Target, an archaeal protein adenylyltransferase (possibly a single domain of it): MSTLEDLDKSKIINLLKTNKDKLKKYYVKQIGIFGSFSRGESTSKSDIDLLIEFEDGKKDYDNYIEVIFFLEKILQRDVDVVTFEALSPYMKSKIIEETHFEKF

Starting binder, a 119-residue nanobody: QVQLQESGGGLVQAGGSLRLSCAASGSTSGILVMGWYRQAPGKEREFVAAILRSGNLKYRDSVKGRFTISRDNAKNTVYLQMNSLKPEDTAVYYCAAGSETSGRWRRYWGQGTQVTVSS

Predicted structure:
């Protein structure tokens, strides 16, 4: 996808669904979309805010990087990744309230 | 905060070689990967090569066998040795670093260095 103005929440969801098998191979349990894309406030310059959960015990150094590389490739945009354990209790409630989750 | 400084670009004839360097400074302890992207005029930025903290290497297929990425941990510096250069390798080359701190991912970019391969 070469046009930055065409990317929105619905297109991100479709790209994640289309690539479900590959994401499962990386042990991704679910991905949440939050931030400006979730609120419909994104611009052509917005990074994509993603919340990523791996299957228990399956997050490792290389796997984490491979998932990020893969997501940036299919979305054609820098991603801003947060894992569930990184969320403070305050941020967790705020982020989950606005987050769309895709499960794999 | 991570700052990246590239060097080593220039003009070279086809078949020639260049070595790019990228030194990282600032909060470097969280860097998990460093590498190179490139962008030719009118084209999208594309991945070239990366070296992960584990030592694992990644290359774009079109440069495999011609380019070699390496790292000097004592200097927080990565190198891209580019051999057998072709005119289609002409681009601005950007150093990139990916960092993770407390579950948050960040990507950092250098300013870019021009590589021009003449036929």
């Amino acid at each position: 996808m070469s046009t930055l103005e065409d990317l929105d929440k619905s297109k991100i969801i479709n790209l994640l669904k289309t690539n479900k098998d590959k994401l499962k191979k990386y042990y991704v349990k679910q991905i949440g979309i939050f931030g400006s894309f979730s609120r419909g406030e994104s611009t052509s310059k917005s990074d994509i805010d993603l919340l990523i959960e791996f299957e228990d015990g399956k997050k490792d150094y290389d796997n984490y990087i491979e998932v990020i590389f893969f997501l940036e490739k299919i979305l054609q945009r820098d991603v801003d990744v947060v894992t569930f354990e990184a969320l403070s209790p305050y941020m967790k409630s705020k982020i989950i309230e606005e987050t769309h989750f895709e499960k794999f | 905060q991570v700052q990246l400084q590239e060097s080593g670009g220039g003009l070279v004839q086809a078949g020639g070689s260049l070595r790019l360097s990228c030194a990282a400074s600032g909060s470097t302890s969280g860097i998990l990967v460093m590498g190179w992207y490139r962008q030719a005029p009118g084209k999208e930025r594309e991945f070239v090569a990366a070296i992960l903290r584990s030592g694992n290497l990644k290359y774009r297929d079109s440069v495999k066998g011609r380019f070699t990425i390496s790292r000097d941990n004592a200097k927080n510096t990565v190198y891209l040795q580019m051999n057998s250069l072709k005119p289609e390798d002409t681009a601005v080359y950007y150093c990139a670093a990916g960092s993770e701190t407390s579950g948050r991912w960040r990507r950092y970019w250098g300013q870019g260095t021009q590589v021009t391969v003449s036929s």

The site has a helical part and a strand part. The target's helical stretch from Tyr61 to Glu72 presents Tyr61, Tyr64, Ile65, Ile68 and Phe69 as an aromatic and aliphatic surface, bordered by acidic Asp62, Glu66 and Glu72. Target Asp78 lies in a loop leading into the strand from Val79 to Thr83. Numbering is sequential along each chain and follows no antibody scheme.

All structures and binding outcomes here are computed predictions, not measurements. Each variant is made from and compared with the working design, the best one so far.

L32I+W105I changes the binder's Leu32 in CDR1, which rests on target Tyr61, Tyr64 and Ile65, and its Trp105 in CDR3, which covers target Tyr64, Ile65, Ile68 and Val81 and pairs with the Val81 backbone. What this variant does to predicted binding is reduce it. Ile32 no longer reaches target Tyr64, and Ile105 loses Val81, backbone hydrogen bond included. The β-branched side chains may fit less well, though either swap could be responsible.

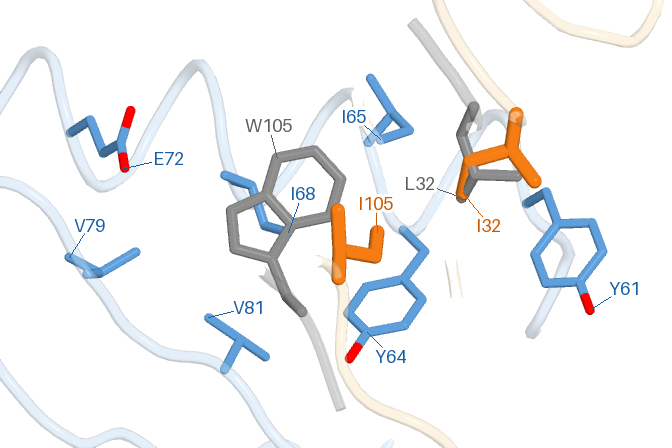
L32I+W105I, with old side chains in gray, new ones in orange, and target residues including Tyr64, Ile65 and Val81 in blue. Dashes in these pictures mark polar contacts in a single prediction; the text counts only contacts that most of the models share.

E100D+W105Y shortens CDR3's Glu100, which lies against target Tyr64, and again replaces the Trp105 that spans helix and strand. The predicted effect on binding is favorable, and this becomes the working design. Asp100 adds a hydrogen bond to target Tyr64, while Tyr105 keeps target Ile65, Ile68 and the backbone bond to Val81. The shorter acid may be better placed for the target's hydroxyl, with a smaller ring sufficient at 105.

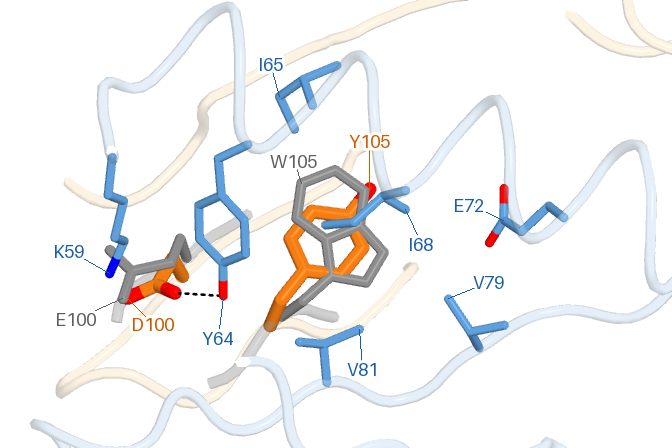
E100D+W105Y beside target Tyr64, Ile65, Ile68 and Val81.

N56D+R107L replaces CDR2's Asn56, hydrogen-bonded to target Asp62, and CDR3's Arg107, salt-bridged to target Glu72. Next to the working design, this variant is predicted to bind far worse. The binder shifts on the target: Leu107 settles on target Ile65, Ile68 and Phe69, Asp56 has no stable partner, and CDR1 loses part of its packing. Adding an acid and removing a base probably both suit this acidic site poorly.

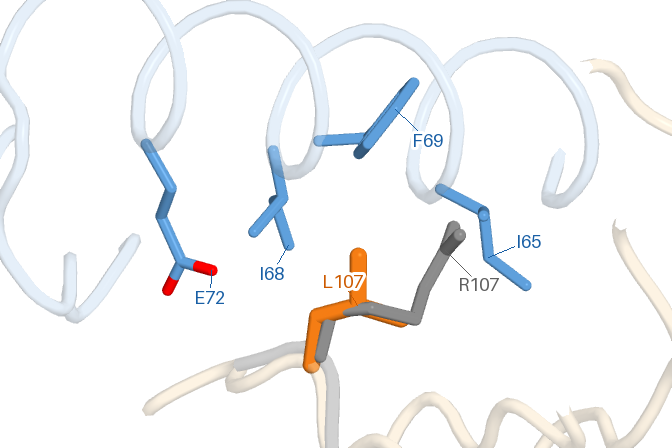
R107L near target Ile65, Ile68, Phe69 and Glu72, with the old binder superimposed on the new pose.

R53F+R106I removes CDR2's Arg53, which lies along target Tyr61, and CDR3's Arg106, which pairs with target Asp80. The variant shows reduced binding in the prediction. Phe53 keeps target Tyr61 and gains a hydrogen bond from its backbone to Asp62, but Ile106 makes no lasting contact, and binder Trp109 loses its hydrogen bond to target Asp78. The loss of positive charge may outweigh the gains around CDR2.

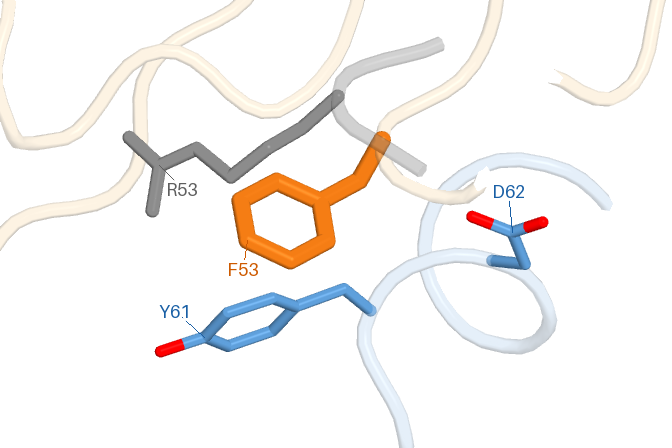
R53F beside target Tyr61 and Asp62.

L32Y+R53V changes two binder residues that meet target Tyr61, with Leu32 also touching target Tyr64 and Ile65. The computed effect is unfavorable for binding. Tyr32 and Val53 keep the same partners, while the salt bridge from binder Arg106 to target Asp80 disappears. Contacts at the swapped positions do not explain the result.

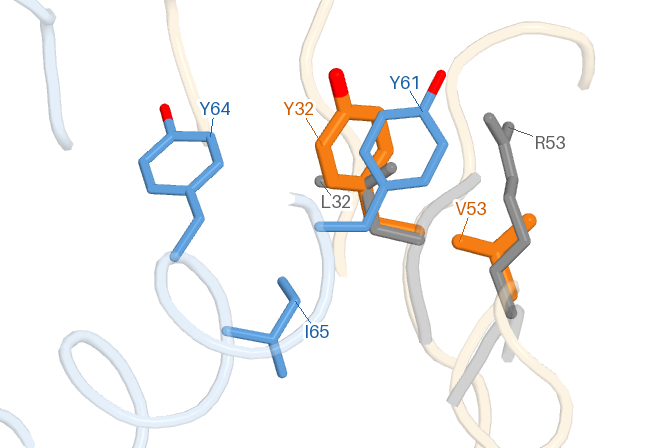
L32Y+R53V against target Tyr61, Tyr64 and Ile65.

V33Y+L52Y enlarges CDR1's Val33, which sits on target Ile65 and Phe69, and CDR2's Leu52, which sits on target Asp62 and Ile65. This improves predicted binding, and both swaps enter the working design. Tyr33 keeps the valine's partners, while Tyr52 extends to target Glu66 and Phe69 and hydrogen-bonds to Glu66. The rings plausibly cover the hydrophobic helix face more fully, with a hydroxyl to meet its polar edge.

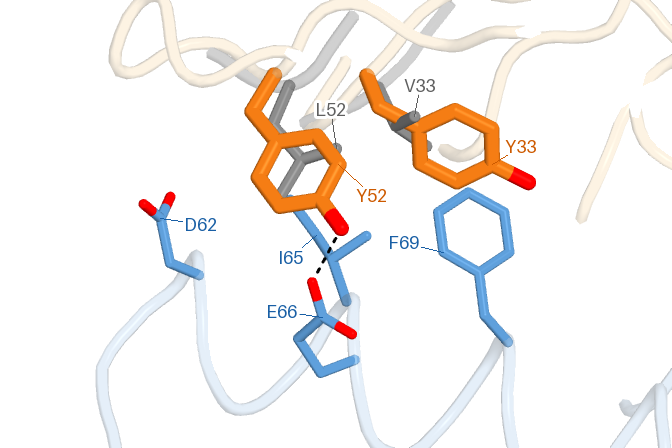
V33Y+L52Y over target Asp62, Ile65, Glu66 and Phe69.

Y33V+R107N takes the binder's Tyr33 ring off target Ile65 and Phe69 and replaces Arg107, now salt-bridged to target Glu72 and Asp78. The predicted effect on binding is strongly unfavorable. Val33 reaches the same residues, but Asn107 offers only a hydrogen bond to target Glu72, and binder Tyr105 loses its packing against target Val81. A short neutral amide is probably a poor substitute for a cation between these acids, and the smaller residue at 33 may add to the cost.

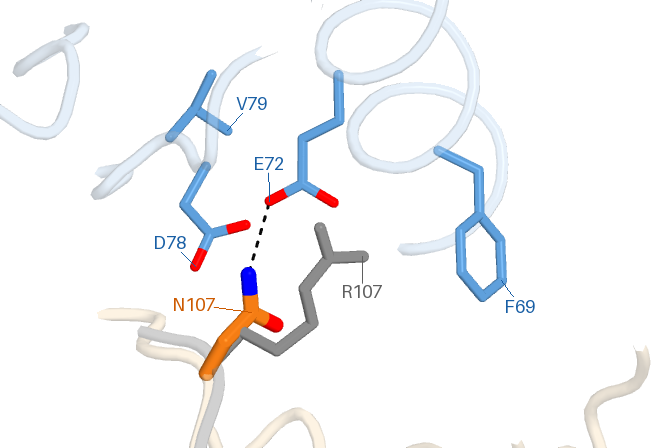
R107N near target Phe69, Glu72, Asp78 and Val79.

L32Y+A50V adds bulk at binder Leu32, on target Tyr61, Tyr64 and Ile65, and at CDR2's Ala50, on target Phe69. Compared with the working design, the variant is expected to bind far worse. Both new residues keep their partners, yet binder Phe47 and Lys58 lose contact with target Phe69. Val50 may crowd its neighbors away from that ring, although Tyr32 could share the blame.

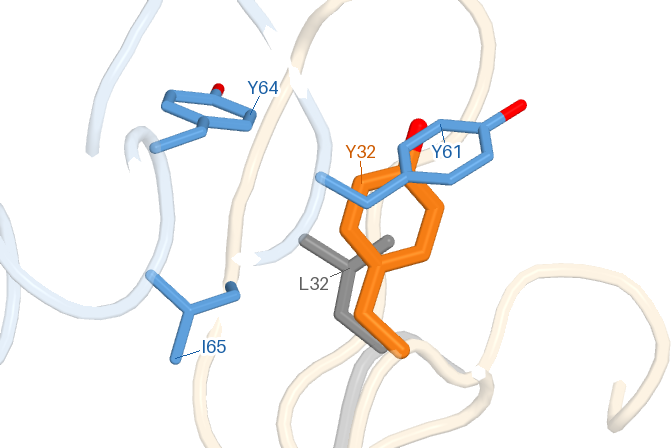
L32Y against target Tyr61, Tyr64 and Ile65.

N56H+G103K alters binder Asn56, here only grazing target Asp62, and CDR3's Gly103, whose backbone bonds to that of target Thr83. The variant shows essentially unchanged predicted binding and is not kept. His56 stays at the margin, and Lys103 trades the backbone bond for contact with target Ala86. Binder Arg104 gains a salt bridge to target Asp49 while binder Asp100 lets go of target Tyr64, so gains and losses may cancel.

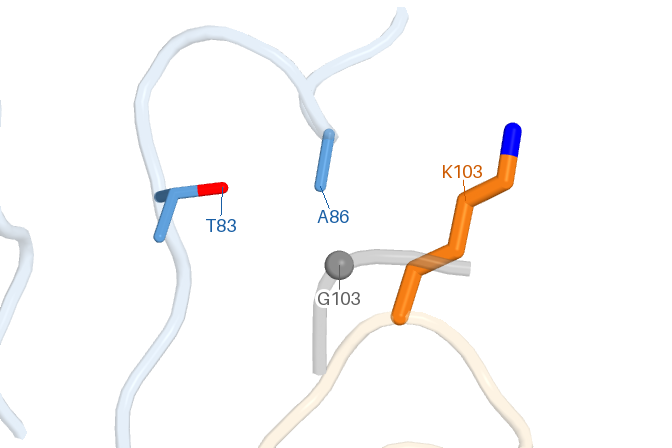
G103K beside target Thr83 and Ala86.

R104E+R107K reverses the charge of CDR3's Arg104, which leans on target Val82, and exchanges the Arg107 that bridges target Glu72 and Asp78. The computed effect is favorable for binding, and both swaps are carried forward. Lys107 keeps the salt bridges, while Glu104 only brushes target Val81 and Val82. Lysine may fit between the acids more comfortably, but the contacts show no clear source for the gain.

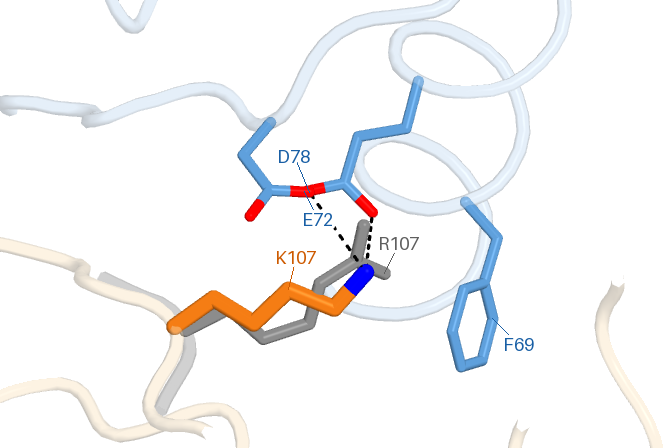
R107K near target Phe69, Glu72 and Asp78.

L32D+Y52F puts an acid in place of binder Leu32, on target Tyr61, Tyr64 and Ile65, and removes the hydroxyl from Tyr52, which hydrogen-bonds to target Glu66. What this does to predicted binding is reduce it sharply. Asp32 loses target Tyr64, and Phe52 keeps its packing without the hydrogen bond. A carboxylate against a hydrophobic patch is probably costly, but its share cannot be separated from that of the missing hydroxyl.

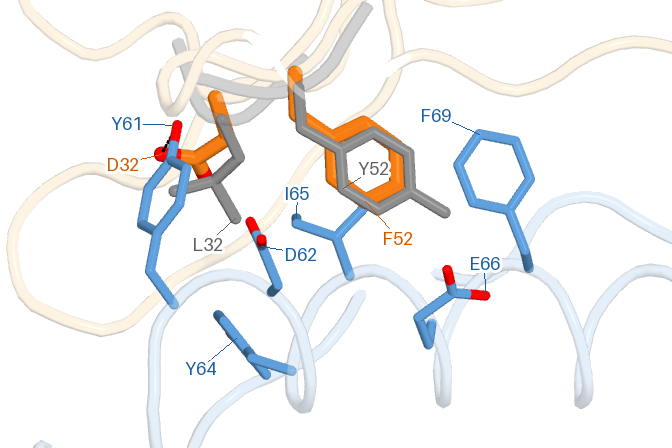
L32D+Y52F along target Tyr61, Tyr64, Ile65, Glu66 and Phe69.

Y33A+K107R trims binder Tyr33, on target Ile65 and Phe69, and returns Lys107, paired with target Glu72 and Asp78, to arginine. The modelled effect on binding is unfavorable. Binder Ala33, Phe47 and Lys58 all lose target Phe69, and Arg107 touches target Asp78 without a salt bridge. A methyl group at 33 seems too small to support the cluster around that ring.

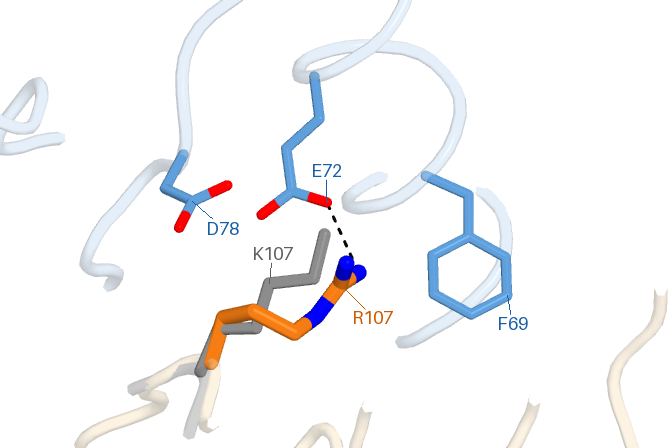
K107R beside target Phe69, Glu72 and Asp78.

Y33V+K107R makes a milder cut to the binder ring over target Ile65 and Phe69, with the same exchange of the lysine between target Glu72 and Asp78. Next to the working design, it is predicted to bind worse. Val33 holds both partners, but Arg107 again lacks the bridge to target Asp78. Binder Gly103 also loses a hydrogen bond to target Thr83, and binder Tyr105 its packing against target Val81, suggesting that CDR3 sits less snugly on the strand.

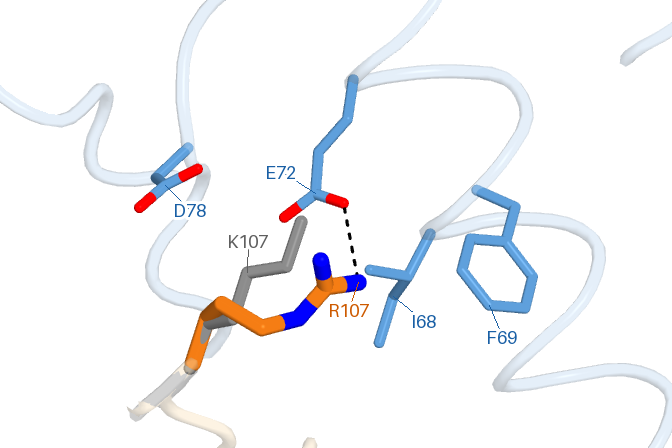
K107R with target Ile68, Phe69, Glu72 and Asp78.

N56S+E104W changes binder Asn56, hydrogen-bonded to target Asp62, and Glu104, in faint contact with target Val81 and Val82. The variant shows about the same predicted binding, so the working design stays. Ser56 preserves the hydrogen bond and Trp104 lies against target Val82, while binder Gly103 loses a bond to target Thr83. Both positions appear tolerant, with no evident reward for bulk at 104.

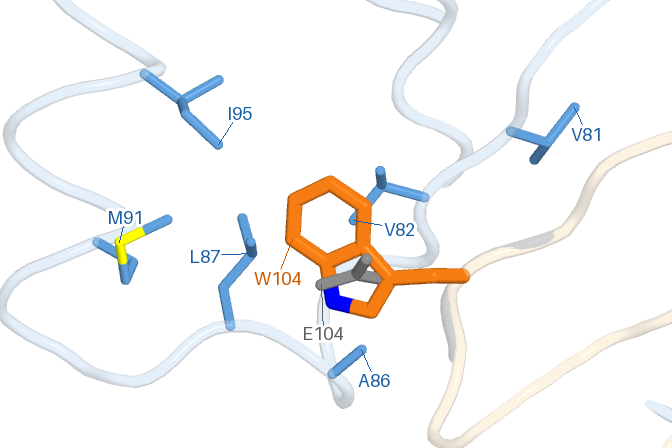
E104W near target Val81, Val82, Ala86, Leu87, Met91 and Ile95.

Y33V+E104R restores the starting residues at binder Tyr33, on target Ile65 and Phe69, and Glu104, at the fringe of target Val81 and Val82. The expected effect is unfavorable for binding. Val33 keeps its partners and Arg104 reaches target Val82 and Asp49, but the binder loses a hydrogen bond to target Thr83 and packing against Val81. Lys107 is untouched here, which strengthens the case for tyrosine at 33 without isolating it.

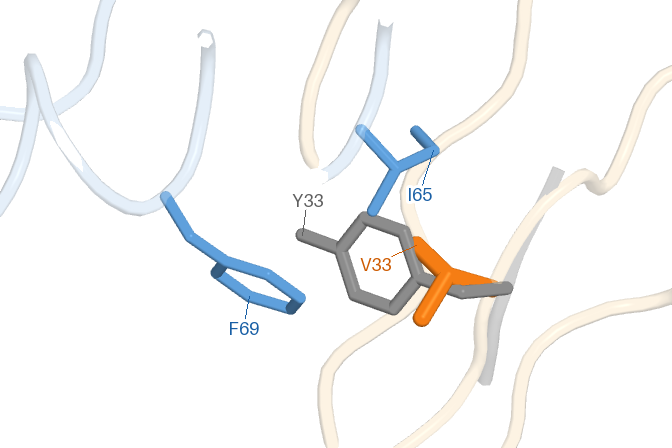
Y33V over target Ile65 and Phe69.

G103N+K107R replaces binder Gly103, bonded through its backbone to target Thr83, and Lys107, paired with target Glu72 and Asp78. This lowers predicted binding. Asn103 keeps the backbone pairing, hydrogen-bonds to target Lys59 and Thr83 and touches Glu85 and Ala86, while binder Arg107 retains the salt bridges. The contacts do not account for the decline; the loop may prefer glycine's flexibility, or lysine may simply suit 107 better.

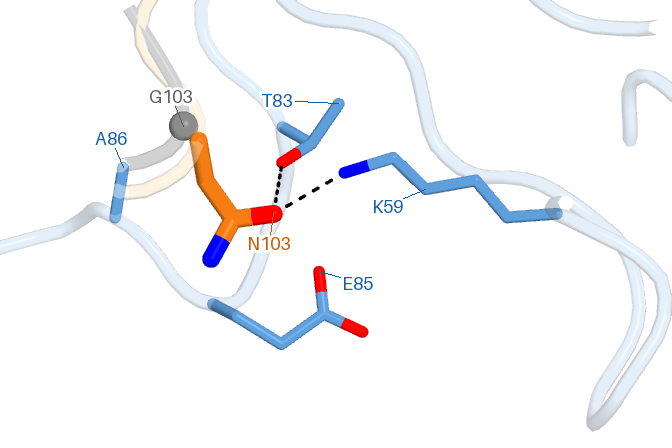
G103N among target Lys59, Thr83, Glu85 and Ala86.

The best design overall carries V33Y+L52Y+E100D+R104E+W105Y+R107K. It is predicted to bind far better than the starting nanobody, and its interface is modelled with confidence.

Final sequence: QVQLQESGGGLVQAGGSLRLSCAASGSTSGILYMGWYRQAPGKEREFVAAIYRSGNLKYRDSVKGRFTISRDNAKNTVYLQMNSLKPEDTAVYYCAAGSDTSGEYRKYWGQGTQVTVSS

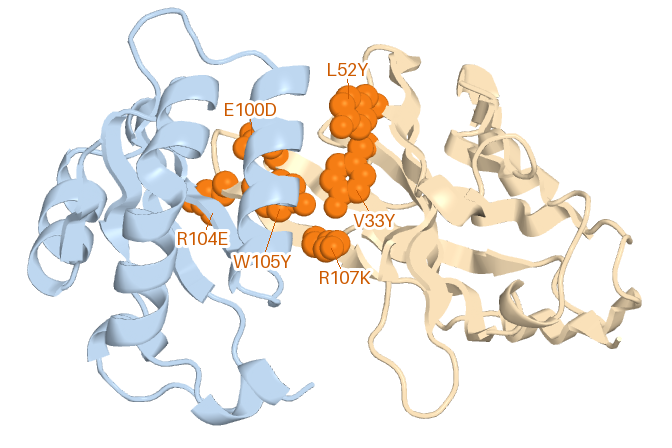
The whole final complex, with the target in pale blue, the binder in pale orange and side chains that differ from the start as orange spheres.

The predictions favor a binder that covers the target's hydrophobic helix face and meets the acids around it. Because the swaps come in pairs, preferences at single positions are inferences. On the helix, they point to leucine at binder position 32 against target Tyr61, Tyr64 and Ile65, and tyrosines at 33 and 52 over target Ile65 and Phe69. A small Ala50 appears to leave room for binder Phe47 and Lys58 on the same ring. At the polar edge, binder Tyr52 and Lys58 engage target Glu66, binder Ser54 and Asn56 bond to target Asp62, and binder Asp100 bonds to target Tyr64.

In CDR3, the predictions favor a cation at 107, preferably lysine, between target Glu72 and Asp78, along with an aromatic residue at 105 and glycine at 103, whose backbones pair with target Val81 and Thr83. Binder positions 56 and 104 allow some variety. The changes to avoid are those found in the largest predicted losses: a neutral residue at 107, an acid at 32 or 56, extra bulk at 32 and 50, and removal of the Tyr52 hydroxyl. Every variant that shrinks Tyr33 is also predicted to bind worse, and extra contacts from 103 or 104 bring no predicted gain in the pairings tried.